User: How does this starting nanobody sit on its target, the heme-degrading monooxygenase HmoA from Variovorax?

Target: MIKHIVMWKLRGETPEQRRQNAGQLAESFHSLRGRIPGLLHLEIGIDTSGVDYACDVVLYSEFASQADLEAYASHPEHLRVKREVGNLRIARHQVDYFTTRLAA

Nanobody: QVQLVESGGGLVQPGGSLRLSCAASGFLLGFEEAAAVGWFRQAPGQGLEAVAAIGAVGRSLYYADSVKGRFTISRDNSKNTLYLQMNSLRAEDTAVYYCAAYRNKKSSDDDDDDYWGQGTLVTVSS

Here is the predicted structure of the unmutated complex.
Amino acid sequence: MIKHIVMWKLRGETPEQRRQNAGQLAESFHSLRGRIPGLLHLEIGIDTSGVDYACDVVLYSEFASQADLEAYASHPEHLRVKREVGNLRIARHQVDYFTTRLAA
Amino acid sequence: QVQLVESGGGLVQPGGSLRLSCAASGFLLGFEEAAAVGWFRQAPGQGLEAVAAIGAVGRSLYYADSVKGRFTISRDNSKNTLYLQMNSLRAEDTAVYYCAAYRNKKSSDDDDDDYWGQGTLVTVSS
């Protein structure tokens, strides 16, 4: 299983504008549920900390394999979402990793 | 700079057919080296919908459920041209249709490599 975690800072001059934009982004990404082969889990989190160095939103996703993540990158539904969220995203930070932890 | 130009849109009656073309010009990154190319549409007052796509390698095909059996995507890499054959058209197919080319990057960190056409209007009306 591979974890795909992306955090964005969003456009908006006020915290309320950024929160509204986070809601629009969340709606677009949630529309991927059931449409992406190998996408096992999808979650959008909106920051509640409000600290100066926080991003505004996180995408947490899990894929069955690296191949499924690569197919997601080129999937037309993913491109649709990228187009819908467009320039709402002004900064991106990302970690992809394999799960190496064994169950206790 | 890559430019995608759609053509073939127009007014057609329900049950009719249209063939859309998308020609790439300039420095091409899309049809021979892209991970996928596809057609997208947006009806008035509606969100963007992925219609059909074809992969550059592995020949994968995608069709939205709403168009399966009626639409056929194809491409001619020697002409840098993507086609959409639309048969048995319905009023619900009325939309602006966009061609797009996009690359599969393992890191998924370069959104600026997606290329979009300006769209061609298809109107299905009696």

Reply: It lies against a mostly helical stretch of HmoA. With each chain numbered sequentially, binder framework residues F40, L48, A50 and W116 together cover target P76, L79, R80 and R83. From CDR2, A53 and Y62 also meet target P76, while CDR3 contributes Y102, D111 and D114. All structures and binding effects here are computed predictions, not laboratory measurements.

User: Call the best design so far the template. The first round changes D to L at position 111, where the aspartate forms a salt bridge with target R89. Does that strengthen or weaken the complex?

Reply: It is predicted to weaken it. No reliable pose emerges, but leucine cannot pair with arginine's charge, which may explain the loss.

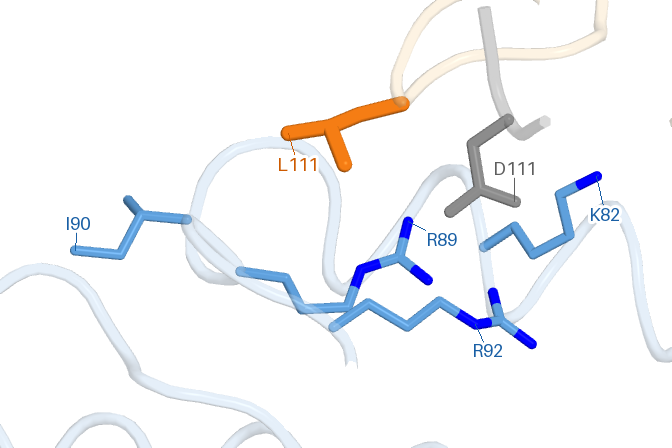
D to L at position 111, overlaid on the template pose, with the old side chain gray, the new one orange and target K82, R89, I90 and R92 blue. These views use one predicted model apiece and draw its polar contacts as dashes; only those that persist from model to model count as bonds in the text.

User: Next come K to N at position 106, a CDR3 site without steady contact, and D to Y at position 111, the partner of target R89. Is affinity enhanced over the template?

Reply: No, predicted affinity is diminished, and the pose is uncertain. The missing salt bridge is a plausible cause, though neither change is isolated.

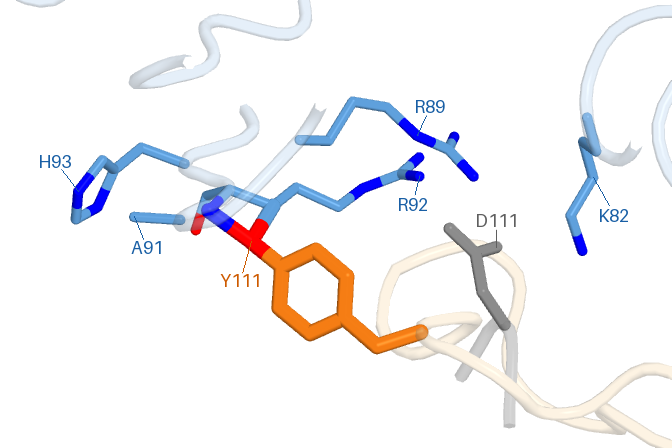
D to Y at position 111, with target K82, R89 and R92.

User: Binder Y62 rests against target H75 and P76 and hydrogen-bonds to E77, while S107 in CDR3 grazes target Q94. How do Y to R at position 62 and S to G at position 107 affect the favorability of binding?

Reply: It drops sharply in the prediction, leaving no dependable pose. Arginine may be a poor substitute for a ring lying against proline, and glycine may loosen the loop.

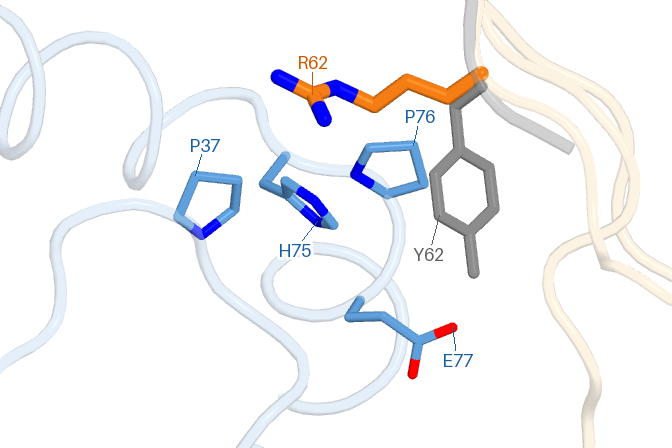
Y to R at position 62, with target H75, P76 and E77.

User: In CDR1, A36 just brushes target S74; in CDR3, N104 has no stable partner. Is combining A to S at position 36 with N to Y at position 104 deleterious?

Reply: Yes, it is modelled as deleterious. S36 lies against target S74 and hydrogen-bonds to its backbone, while Y104 finds no lasting contact. These contacts don't explain the decline.

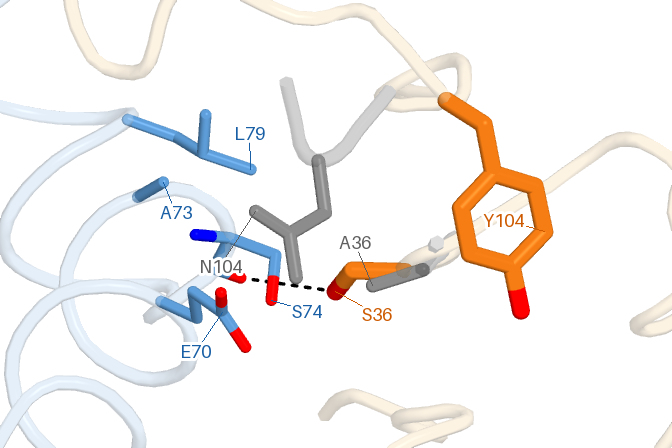
A to S at position 36 and N to Y at position 104, with target A73, S74 and L79.

User: Binder S108 skims target R92, and D111 pairs with target R89. What's the effect of S to T at position 108 with D to Y at position 111?

Reply: Negative, as predicted. T108 grazes target R92 and Q94, and Y111 leans on R92. That packing apparently fails to replace the charge pair, though the threonine could also contribute.

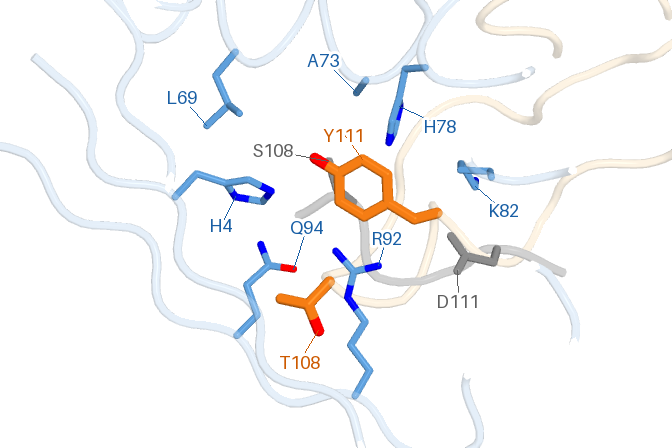
S to T at position 108 and D to Y at position 111, with target K82, R92 and Q94.

User: Binder Y62 contacts target H75, P76 and E77, and Y102 covers target S74 and L79. Do Y to N at position 62 and Y to R at position 102 strengthen or weaken the complex?

Reply: They greatly weaken the predicted complex, and its arrangement is unresolved. Lost aromatic packing is a likely cause, but the changes can't be separated.

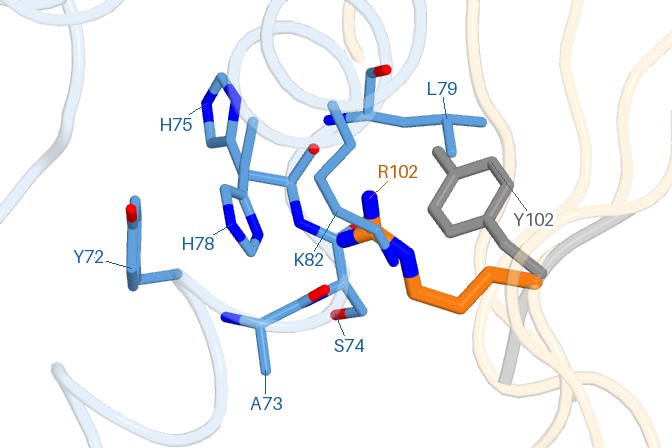
Y to R at position 102, overlaid on the template pose, with target S74, L79 and K82.

User: Does Y to D at position 102 alone, removing the ring from target S74 and L79, enhance affinity?

Reply: No, computed affinity is comparable, so the template stays. D102 touches target L79 and forms a salt bridge with K82, while binder D114 loses its own bridge to that lysine. One charge pair seems to replace another.

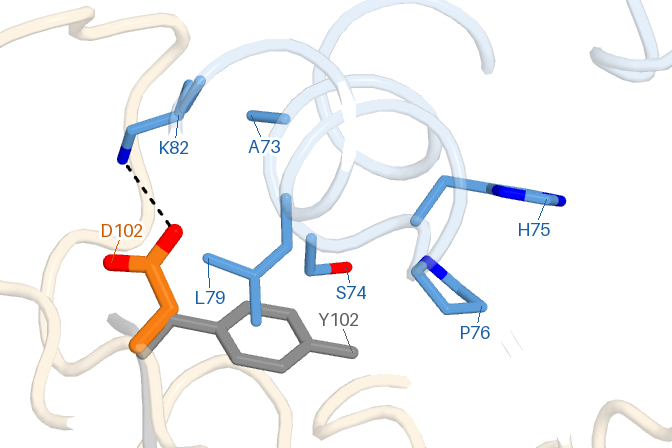
Y to D at position 102, with target S74, L79 and K82.

User: Binder D114 touches target L79 as well as pairing with K82. How does D to K at position 114 affect the favorability of binding?

Reply: It falls steeply in the prediction. There is no trustworthy pose, but the reversal presumably turns attraction to target K82 into repulsion.

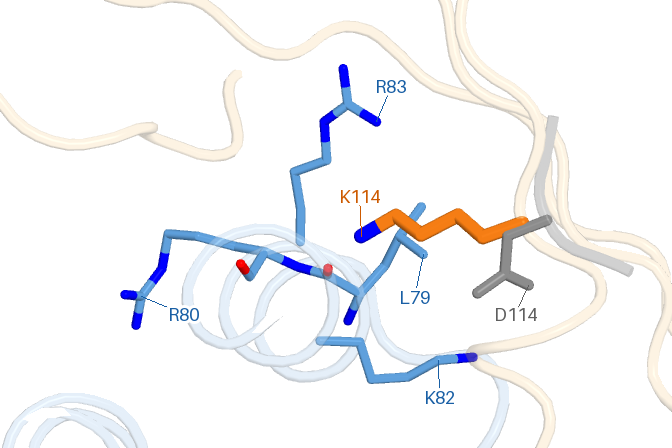
D to K at position 114, overlaid on the template pose, with target L79, K82 and R83.

User: Is D to W at position 114, at that same contact with target L79 and K82, deleterious?

Reply: Yes, it is predicted to be severely so, again without a settled pose. Tryptophan is uncharged, so repulsion can't explain both results. The small, acidic side chain itself probably matters.

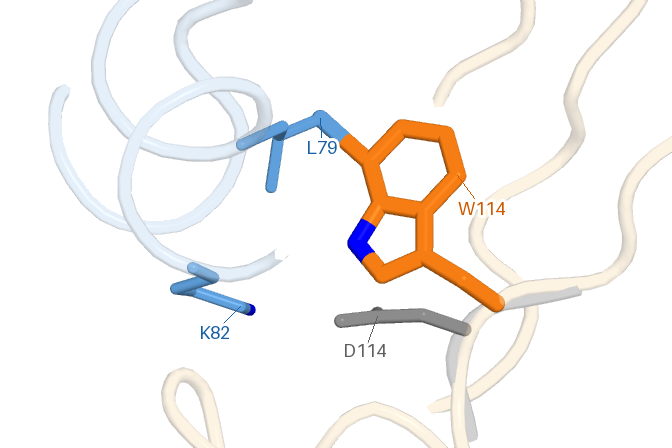
D to W at position 114, with target L79 and K82.

User: G55 in CDR2 makes no steady target contact. What's the effect of G to I at position 55?

Reply: Positive for predicted binding, and this variant becomes the template. I55 reaches target P76, probably extending the hydrophobic cover over the proline ring where glycine has no side chain to offer.

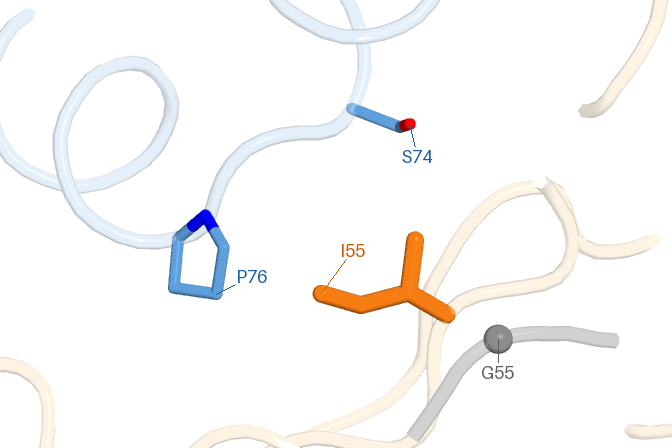
G to I at position 55, with target S74 and P76.

User: A35 in CDR1 lightly touches target S74. Does A to Y at position 35 strengthen or weaken the complex?

Reply: It weakens the modelled complex. Y35 presses against target S74, but binder V57 loses its contact with target A71. The bulky ring may displace the neighboring loop.

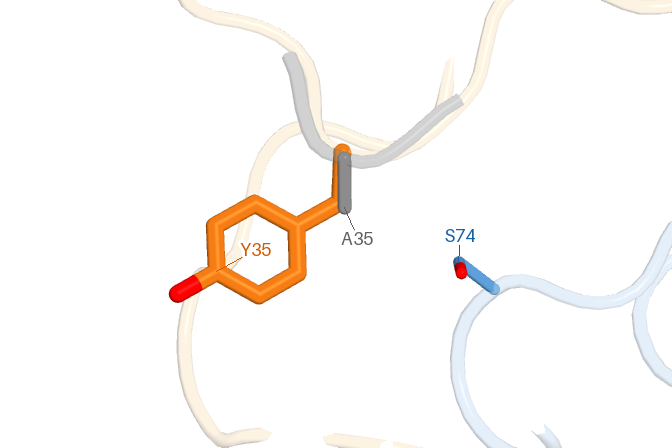
A to Y at position 35, with target S74.

User: In this template, binder A36 grazes target S74 and L79. Does A to S at position 36 alone enhance affinity?

Reply: No, expected affinity is comparable, and alanine stays. Serine again meets target S74 and hydrogen-bonds to its backbone, but binder D110 loses a salt bridge to target R92. The new bond may only repay the cost of taking a hydroxyl out of water.

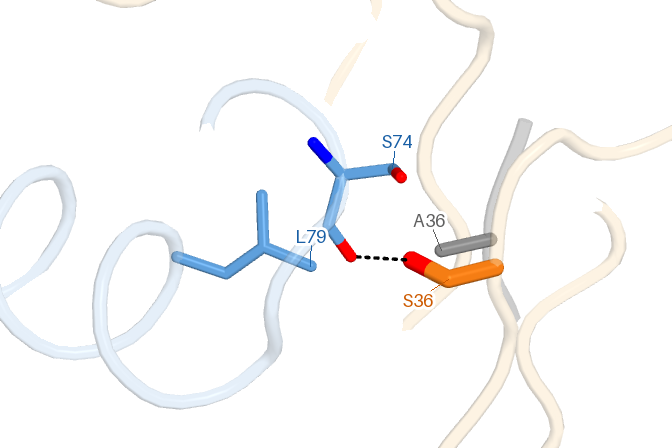
A to S at position 36, with target S74 and L79.

User: D110 in CDR3 lies against target R92, forms that bridge and makes a backbone hydrogen bond to target K82. How does D to Y at position 110 affect the favorability of binding?

Reply: It is essentially unaffected in the prediction, and the change isn't kept. Y110 retains only the packing against R92, suggesting that the polar contacts add little or that the ring compensates.

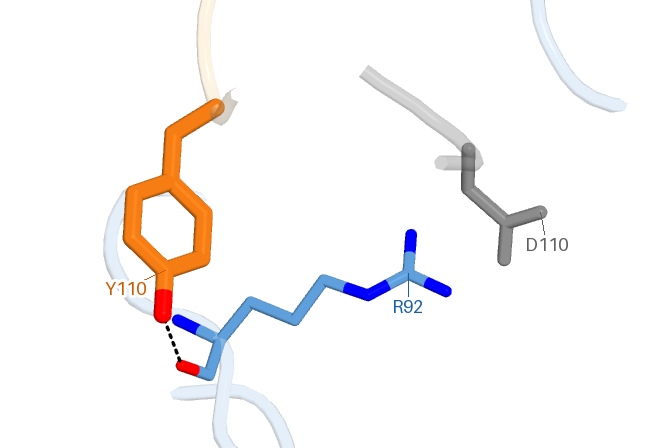
D to Y at position 110, with the template overlaid on the new pose beside target R92.

User: K105 in CDR3 has no consistent target partner. Is K to P at position 105 deleterious?

Reply: No, it is computed to be neutral, and the template stands. P105 only brushes target A73, probably too lightly to matter.

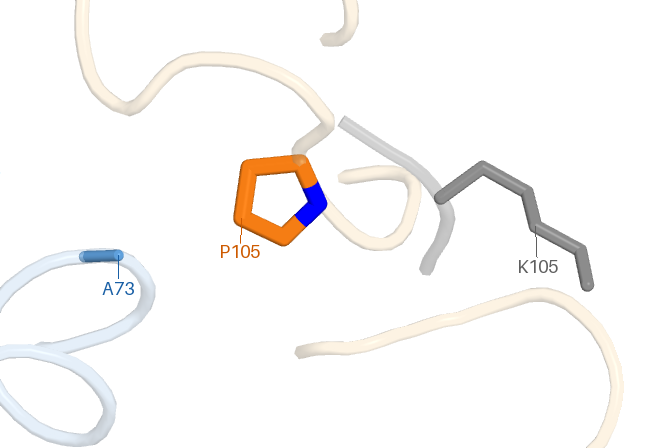
K to P at position 105, with the template overlaid on the new pose beside target A73.

User: Binder A36 skims target S74 and L79, while Y62 engages target H75, P76 and E77. What's the effect of A to R at position 36 with Y to D at position 62?

Reply: Strongly negative for predicted binding, with no reliable pose. Every replacement of Y62 accompanies a large loss, suggesting that tyrosine matters, although each comes with another change. Here arginine could also crowd the interface.

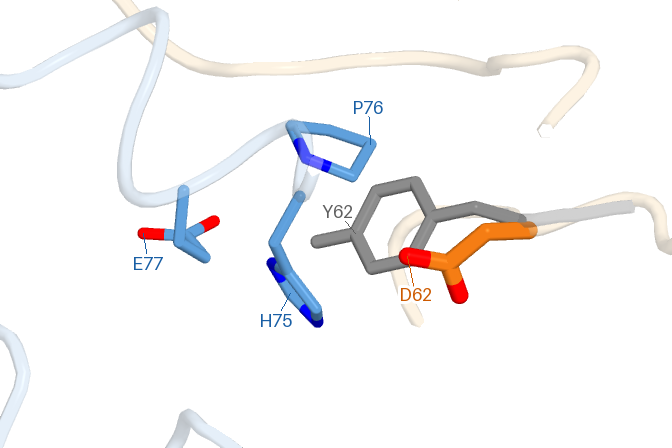
Y to D at position 62, overlaid on the template pose, with target H75, P76 and E77.

User: In CDR1, A36 has those light contacts with target S74 and L79, and V37 has no steady ones. Do A to L at position 36 and V to M at position 37 strengthen or weaken the complex?

Reply: They strengthen it in the prediction, and both are kept. L36 nestles against target S74, P76 and L79, while M37 makes no steady contact. Binder D114 and W116 regain packing with target L79 as Y102 loses it. Binder V57 leaves target A71, and D110 loses its backbone bond to target K82. Leucine plausibly fills out the hydrophobic patch, but methionine may help indirectly, so the credit belongs to the pair.

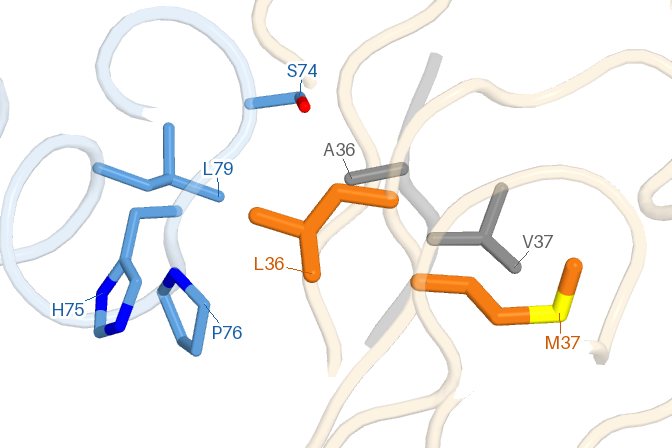
A to L at position 36 and V to M at position 37, with target S74, P76 and L79.

User: Which design is best overall?

Reply: The one carrying L36, M37 and I55. It is predicted to bind far better than the start, with moderate confidence in its interface.

Its sequence is: QVQLVESGGGLVQPGGSLRLSCAASGFLLGFEEAALMGWFRQAPGQGLEAVAAIIAVGRSLYYADSVKGRFTISRDNSKNTLYLQMNSLRAEDTAVYYCAAYRNKKSSDDDDDDYWGQGTLVTVSS

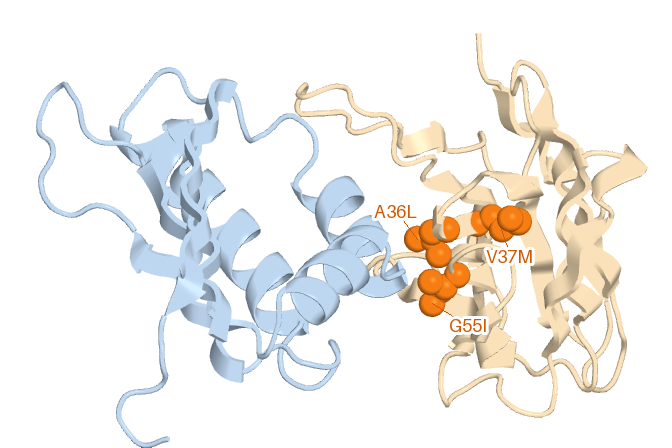
The final complex, with the target pale blue, the binder pale orange and side chains that differ from the start as orange spheres.

User: What does this target want from a binder?

Reply: The predictions favor nonpolar cover over target P76 and L79. Binder L36 and F40 touch both, while A50, A53 and I55 surround the proline. Binder L48 and W116 extend the cover toward target R80 and R83.

Around that patch, they favor tyrosine at binder position 62, packing while hydrogen-bonding to target E77, and aspartate at 114, pairing with target K82. Aspartate also seems preferable at 111, although its bridge to target R89 isn't among the final contacts. Binder positions 102, 105 and 110 each tolerate a substitution without gain.

The predictions argue against lysine or tryptophan at 114, tyrosine at 35 and, less directly, replacing Y62. Added polar contacts bring no net benefit here; the predicted gains come with larger aliphatic side chains beside target P76.